# Side-chain replacements in a minibinder against a ferritin-like protein

The target is a ferritin-like protein from Bacillales.

Target sequence: MKEELDAFHQIFTTTKEAIERFMAMLTPVIENAEDDHERLYYHHIYEEEEQRLSRLDVLIPLIEKFQDETDEGLFSPSNNAFNRLLQELNLEKFGLHNFIEHVDLALFSFTDEERQTLLKELRKDAYEGYQYVKEKLAEINARFDHDYADPHAHHDEHRDHLADMPSAGSSHEEVQPVAHKKKGFTVGSLIQ

Starting minibinder sequence: SLEEELERELDKVAARYNAKGEPSDYDTYRAFSEMRMILMKYGINPRGVSFKDLYEYLEEKAKQ

Structure prediction before any mutation:
Amino acid sequence: MKEELDAFHQIFTTTKEAIERFMAMLTPVIENAEDDHERLYYHHIYEEEEQRLSRLDVLIPLIEKFQDETDEGLFSPSNNAFNRLLQELNLEKFGLHNFIEHVDLALFSFTDEERQTLLKELRKDAYEGYQYVKEKLAEINARFDHDYADPHAHHDEHRDHLADMPSAGSSHEEVQPVAHKKKGFTVGSLIQ
Amino acid sequence: SLEEELERELDKVAARYNAKGEPSDYDTYRAFSEMRMILMKYGINPRGVSFKDLYEYLEEKAKQ
């Protein structure tokens, strides 16, 4: 468990710093927004990430507590503190997914080199961290399948669109034409 | 076709948004985020669709 705990600590410490940098980038966007819908949109993103920072302030010390532990018996489903650690890690795995979604939307929104460079860096680190946490939590859960039944086992593919993004890793600044076939009335006003 | 799939996904978002009766500012933010993610999935740059256009799409679907 020590190797995994060290990696989790590094991932979520890096994520905390990434969120702070992302929020700092959004501050002038919110302050200078002329459109009320735009201002509200980025304000909600900012607030969601601020709430995630608060959750990371709970998770990181919990990881550190177990990093200092030498008794391997405490890494067990029968230990309530360990179960809480796993729950918080799983929550912040989904938090990483949501952060990546915010970064992807920003990559399409802010095309200047400075913000593109920042956002690509944040995305790379967050995506690598997400994949690691997802993989390791699955391994930990499989290790303990013999020790407990999970009555609400969830398939993680439910909201995982990160690998399906058509422009991942490429910048696309062009508006792509939509092939026209519709019989419905209104999609044209959205695409023009 | 991709167009039919795009329209169906956007319409699902609009249907959920309009089913709430009195959508909050948070509901509007979520709908915008979902529509922009759908656009990206289908290779459409969300910069080409203003927040006003997204809001008008939601309003037009409420009339149907």

All structures and binding outcomes here are computed predictions, untested by experiment.

## Round 1: Glu7→Arg

Glu7→Arg seems to help predicted binding. In the binder's first helix, both side chains rest against target Val187, so the contacts do not explain the gain, although the reversal of charge may contribute. Arg7 is carried into the running best.

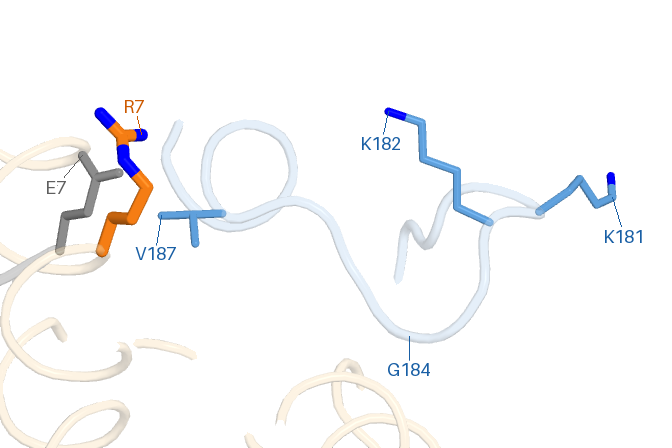
Glu7→Arg, with the old side chain in gray, the new one in orange, and target Lys181, Lys182, Gly184 and Val187 in blue. These views use one predicted model apiece and draw its polar contacts as dashes; some don't hold up in repeat predictions, and the text doesn't count them.

## Round 2: Asp53→Glu

When modelled, Asp53→Glu hurts binding. In the binder's third helix, aspartate lies against target Phe185, whereas the longer glutamate only grazes target Val187. The pose shifts, separating binder Leu2 from target Ile191 and binder Glu3 from target Val187 and Gly188. Since the charge is unchanged, length is a plausible cause. Asp53 stays.

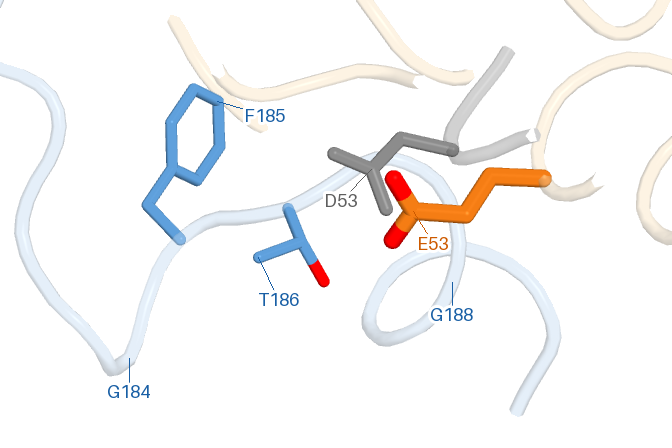
Asp53→Glu beside target Gly184, Phe185, Thr186 and Gly188.

## Round 3: Ser33→Met

With Ser33→Met, affinity is predicted to increase greatly. Serine, in the binder's second helix, hydrogen-bonds to target Tyr41; methionine gives up that bond and reaches target His102 and Leu105. Its long, flexible, nonpolar side chain probably fills this space better.

Elsewhere, binder Tyr26 gains contact with target His44 and a hydrogen bond to target Glu48, which also forms a salt bridge with binder Arg30. These gains apparently outweigh the contacts lost between binder Glu3 and target Ile191, and between binder Asp53 and Leu54 and target Phe185. Met33 is kept.

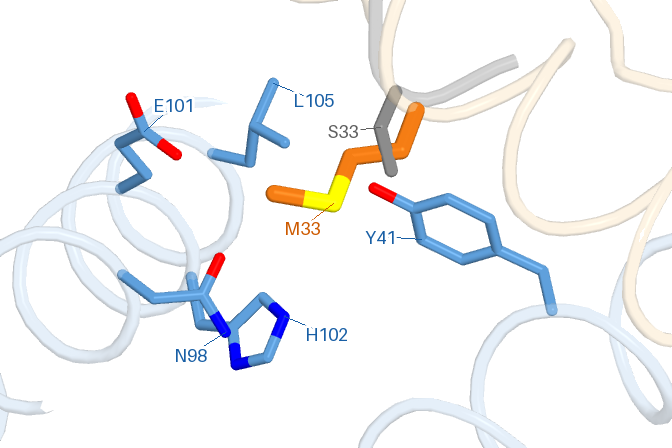
Ser33→Met among target Tyr41, Asn98, Glu101, His102 and Leu105.

## Round 4: Asp53→Glu

After Asp53→Glu, now made alongside Met33, the design is expected to bind more loosely. The side chain moves from target Gly184 to Val187, the pose shifts, and binder Arg30 loses its salt bridge to target Glu48. The extra methylene again seems to disturb distant contacts, and Asp53 is retained.

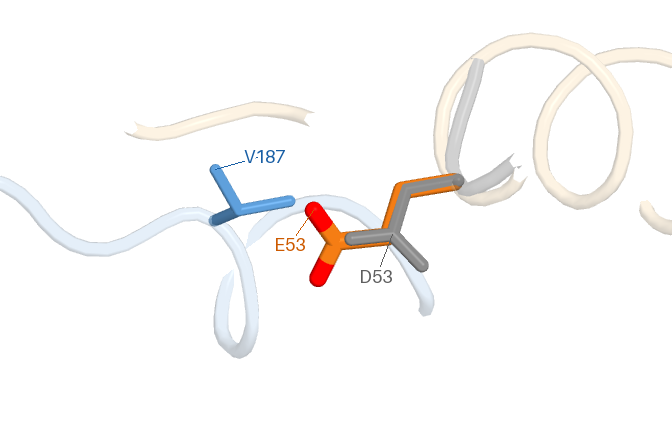
Asp53→Glu near target Val187, with the old binder superimposed on the new pose.

## Round 5: Asn45→Gln

Asn45→Gln seems to hurt predicted binding severely. Asparagine, in the loop after the binder's second helix, lies against target Phe108. Glutamine offers the same amide on a longer stem but finds no stable partner, and the pose shifts. This suggests a close geometric fit at Asn45, which stays.

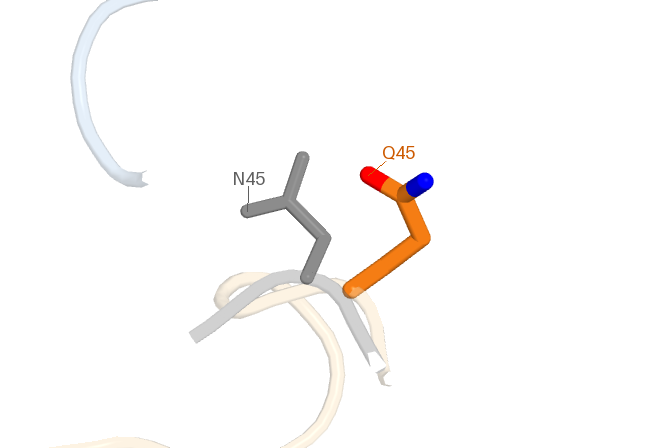
Asn45→Gln, with the old binder overlaid on the new pose and no target residue near enough to draw.

## Round 6: Arg36→Asp and Phe51→Tyr

Evaluated together, Arg36→Asp and Phe51→Tyr greatly weaken computed binding. Arg36, in the binder's second helix, hydrogen-bonds to target Tyr41 and Ser109, while Phe51, in its third, nestles among target His37, Glu38, Tyr41 and Tyr42.

The variant adopts a different pose, in which aspartate bonds to target Tyr41 and pairs with target Lys183, and tyrosine meets target Leu190. Either the short acidic side chain or the added hydroxyl could be responsible. Neither replacement is kept.

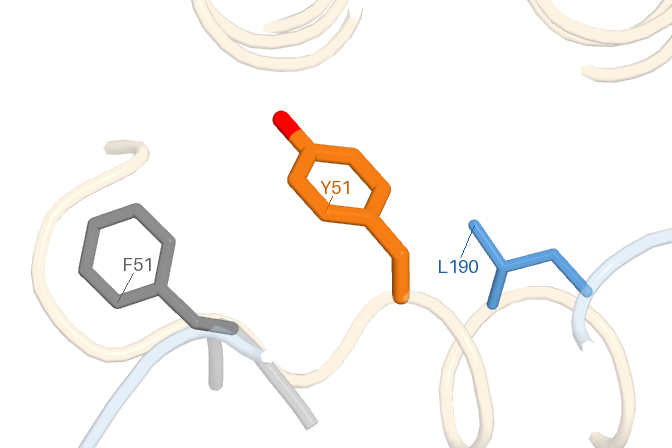
Phe51→Tyr near target Leu190, with the old binder overlaid on the new pose.

## Round 7: Phe32→His

With Phe32→His, predicted affinity falls sharply. Both rings, in the binder's second helix, touch target His37 and Tyr41, so the contacts alone do not account for the loss. The smaller, more polar imidazole may cover this aromatic patch less well. Phe32 remains.

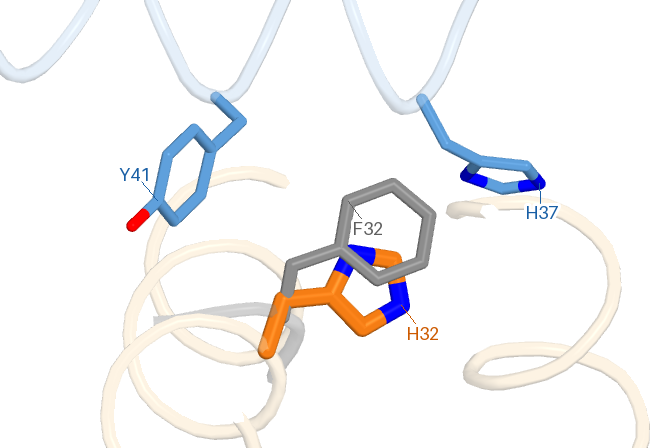
Phe32→His against target His37 and Tyr41.

## Round 8: Arg7→Tyr

After Arg7→Tyr, the binder is predicted to hold more loosely. This first-helix position exchanges target Val187 for Lys182. As the pose shifts, binder Tyr29 loses its hydrogen bond to target His102, and binder Arg30 its salt bridge to target Glu48. A rigid ring may fit less readily than a flexible, positive side chain, and Arg7 stays.

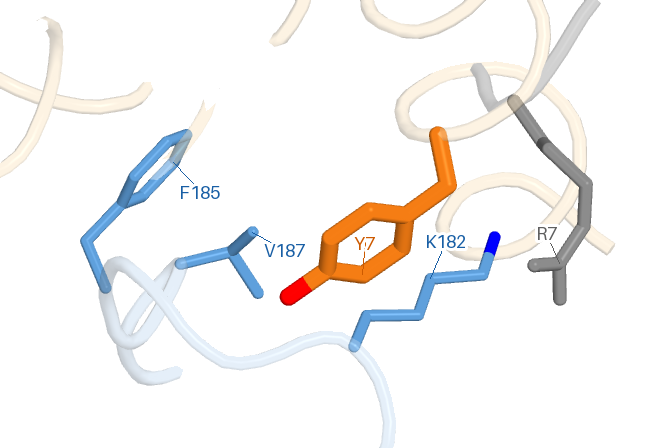
Arg7→Tyr beside target Lys182, Phe185 and Val187.

## Round 9: Arg47→Leu and Gly48→Pro

The pair Arg47→Leu and Gly48→Pro appears very damaging to modelled binding. In the binder's loop, arginine contacts target Ser109 and Thr111, while leucine merely brushes the latter. Position 48 trades faint contacts with target Val175 and Val178 for an equally faint one with Gln192.

The shifted pose breaks the polar links from binder Tyr26 and Arg30 to target Glu48 and parts binder Met37 from target Glu101. Proline may restrict a backbone that needs glycine's freedom, but its effect is not isolated. Both replacements are dropped.

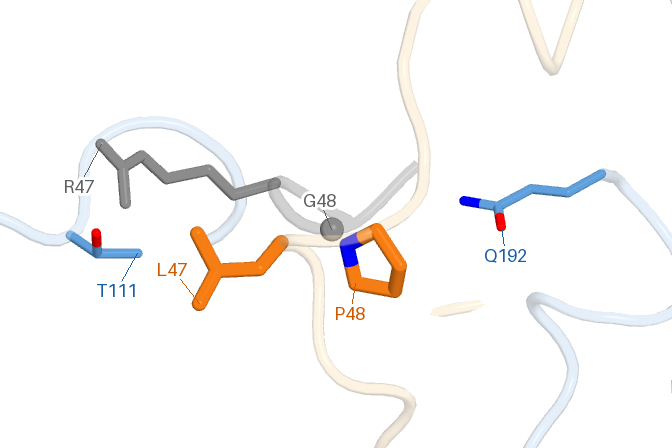
Arg47→Leu and Gly48→Pro near target Thr111 and Gln192, with the old binder overlaid on the new pose.

## Round 10: Met40→Leu and Ile44→Val

Assessed jointly, Met40→Leu and Ile44→Val hurt predicted binding. In the binder's second helix, leucine keeps methionine's contacts with target Asp104, Phe108 and Met165 but misses Leu105. In the loop, valine meets target Phe185 instead of Leu190. The salt bridge from binder Arg30 to target Glu48 also disappears. Shorter reach at either position could explain the result, and the running best is unchanged.

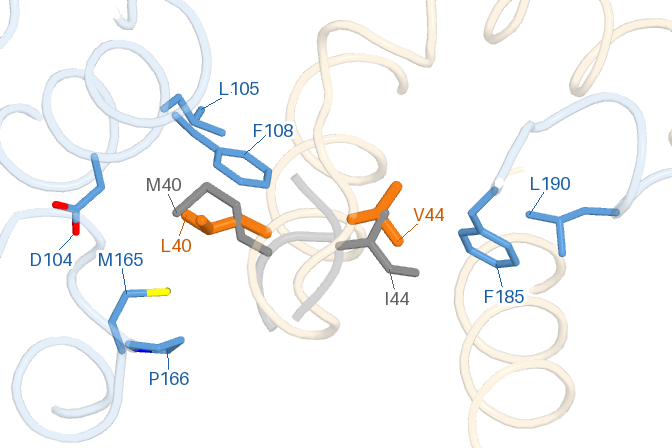
Met40→Leu and Ile44→Val with target Asp104, Leu105, Phe108, Met165, Phe185 and Leu190.

## Round 11: Met37→Leu and Arg47→Asn

With Met37→Leu and Arg47→Asn, affinity is expected to increase. Leucine, in the binder's second helix, preserves contact with target Glu101 and Leu105 while releasing Met165. Loop position 47 leaves target Ser109 and Thr111 for Phe108, and binder Pro46 gains contact with target Leu105. The loop may settle more closely over this hydrophobic patch, although neither replacement can be credited alone. Both enter the running best.

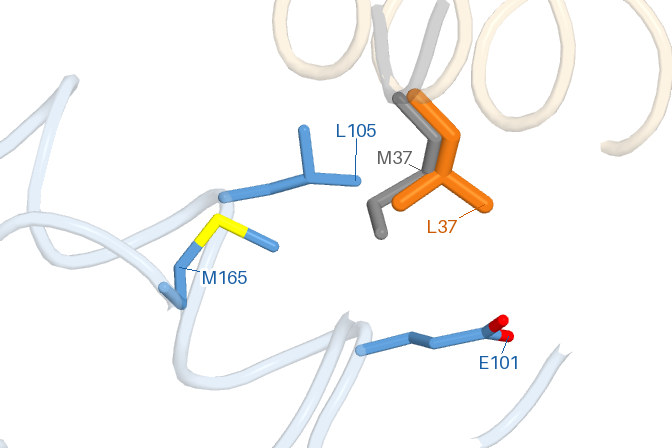
Met37→Leu beside target Glu101, Leu105 and Met165.

## Round 12: Arg36→Met

After Arg36→Met, modelled binding is far looser. From the second helix, arginine lies along target Tyr41 and Leu105 and hydrogen-bonds to Tyr41 and Ser109. Methionine cannot donate these bonds and ends up against target Gln51 in a different pose. As round 6 also suggests, arginine's combination of reach and a positive, hydrogen-bonding tip probably helps orient the binder. Arg36 stays.

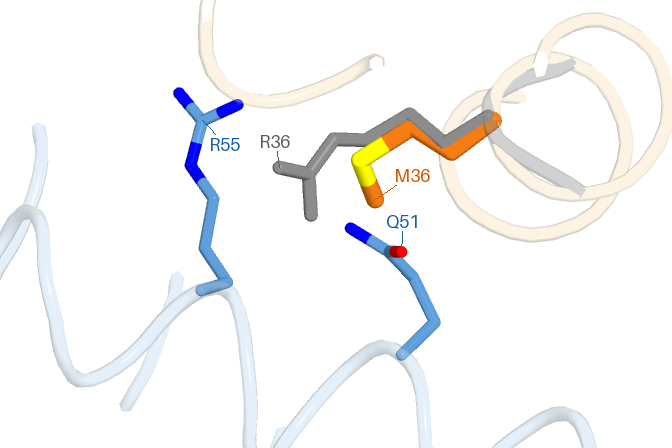
Arg36→Met near target Gln51 and Arg55, with the old binder overlaid on the new pose.

## Round 13: Leu10→Ile

Leu10→Ile seems to weaken predicted binding. Leucine, in the binder's first helix, touches target Phe185, whereas isoleucine makes no lasting target contact and the pose shifts. The two are isomers, so branching closer to the backbone presumably spoils the fit. Leu10 is retained.

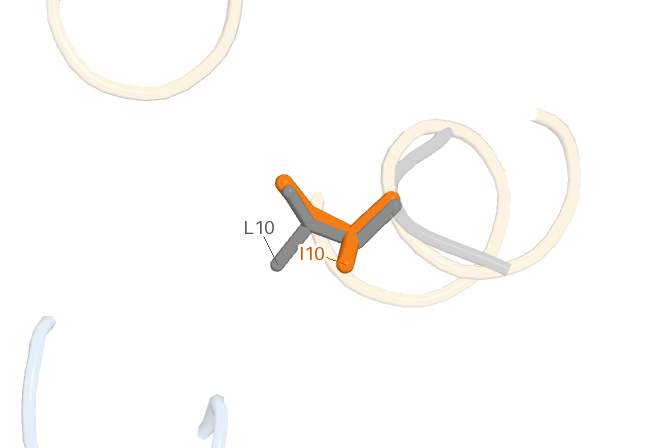
Leu10→Ile, with the old binder overlaid on the new pose and no target residue close enough to show.

## Round 14: Tyr26→Trp

When modelled, Tyr26→Trp neither helps nor hurts binding appreciably. Both second-helix rings lie against target His44 and Glu48, but tryptophan lacks the hydrogen bond to Glu48. The pose shifts, and binder Met33 gains contact with target Leu105. That contact or the broader ring may offset the missing bond. The running best keeps Tyr26.

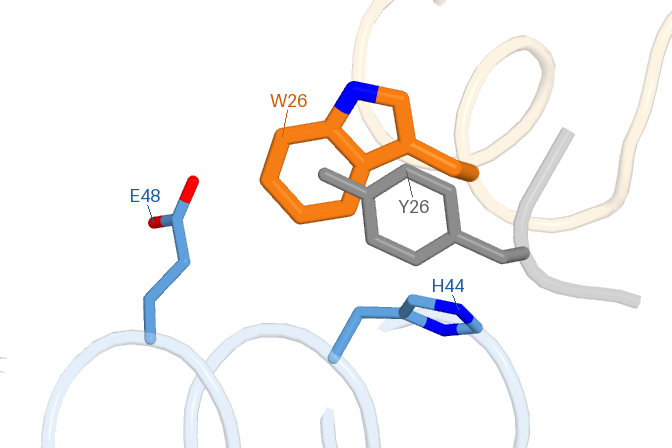
Tyr26→Trp against target His44 and Glu48.

## Round 15: Val49→Leu

With Val49→Leu, computed affinity drops steeply. Valine, in the binder's loop, sits against target Phe185 and Leu190; leucine instead meets target Val187 in a shifted pose. Binder Leu6 and Arg7 lose target Val187, and Leu6 also loses target Ile191.

New contacts do not compensate: binder Ile44 reaches target Phe185, binder Glu60 reaches target Ile191, and binder Asn47 hydrogen-bonds to the backbone of target Phe108. The larger side chain may pry this target segment away from the first helix. Val49 stays.

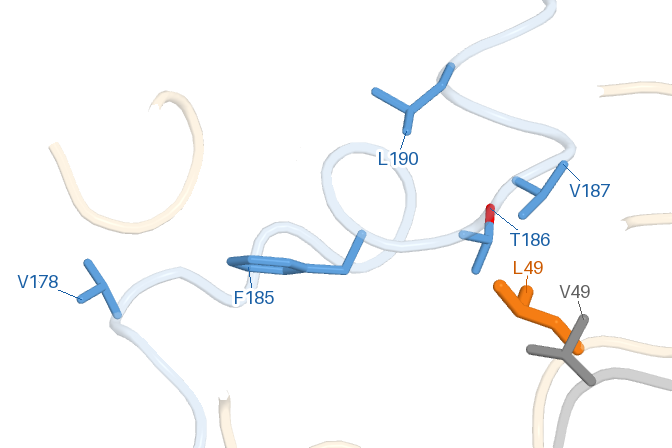
Val49→Leu among target Val178, Phe185, Thr186, Val187 and Leu190.

## Round 16: Arg30→Tyr and Asn47→Phe

After Arg30→Tyr and Asn47→Phe, the design is predicted to bind much more loosely. Second-helix position 30 gives up its salt bridge with target Glu48 and lands on target Phe108. Loop position 47 leaves that same Phe108 for target Ile45, Glu101, His102 and Leu105. The pose is different, perhaps because a new aromatic surface encourages another arrangement, but the two effects cannot be separated. Neither replacement is kept.

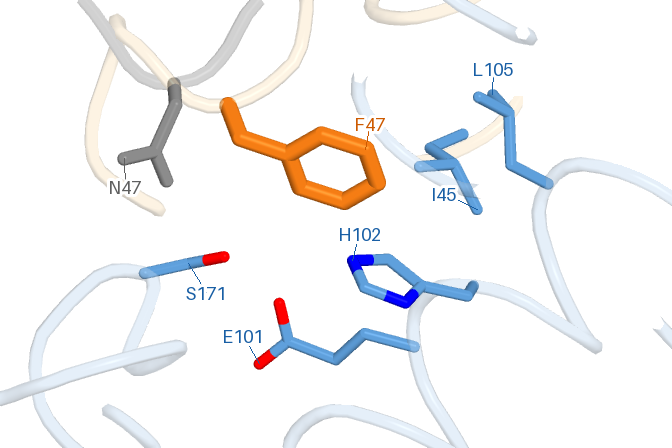
Asn47→Phe near target Ile45, Glu101, His102 and Leu105, with the old binder overlaid on the new pose.

## Round 17: Phe32→His

Phe32→His, now alongside Leu37 and Asn47, seems to hurt predicted binding severely. Phenylalanine rests on target His37 and Tyr41, but the histidine variant cannot be placed reliably on the target, leaving no new contacts to interpret. The outcome agrees with round 7, and Phe32 is retained.

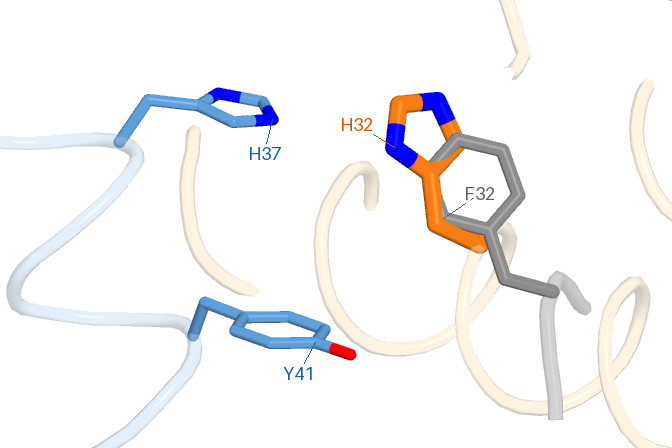
Phe32→His with target His37 and Tyr41.

## The final design and what the target favors

The best design overall emerges from round 11 and carries Glu7→Arg, Ser33→Met, Met37→Leu and Arg47→Asn. Its predicted binding is far better than that of the starting design, and its interface is modelled with confidence.

Final sequence: SLEEELRRELDKVAARYNAKGEPSDYDTYRAFMEMRLILMKYGINPNGVSFKDLYEYLEEKAKQ

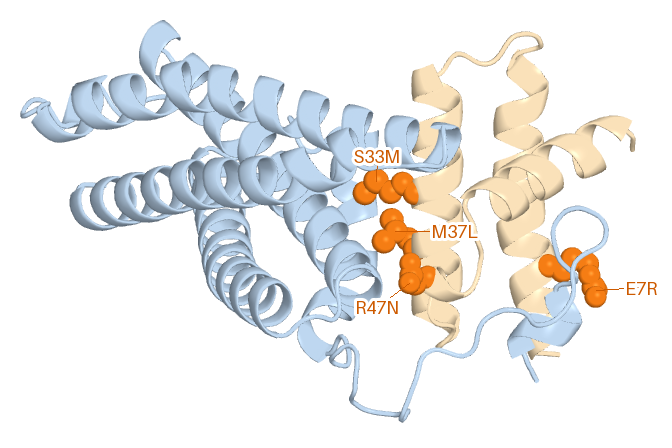
The final complex, with the target in pale blue, the binder in pale orange and the side chains that differ from the start as orange spheres.

The predictions favor an interface centered on the binder's second helix. They prefer phenylalanine at 32 against target His37 and Tyr41, a long nonpolar methionine at 33 beside target His102, and arginine at 36 bonding to target Tyr41 and Ser109. Binder Tyr26, Tyr29 and Arg30 engage target Glu48, although position 26 also accepts tryptophan. Binder Leu37, Met40, Ile44, Asn47 and Phe51 extend the interface, but the evidence for each comes only from paired replacements.

Around this center, the predictions favor closely matched shapes: binder Asn45 against target Phe108, binder Val49 and Leu10 against target Phe185, binder Arg7 beside target Val187, and the short binder Asp53 near target Gly184. They disfavor histidine at 32, aspartate or methionine at 36, tyrosine at 7, altered branching at 10, and even one added methylene at 45, 49 or 53.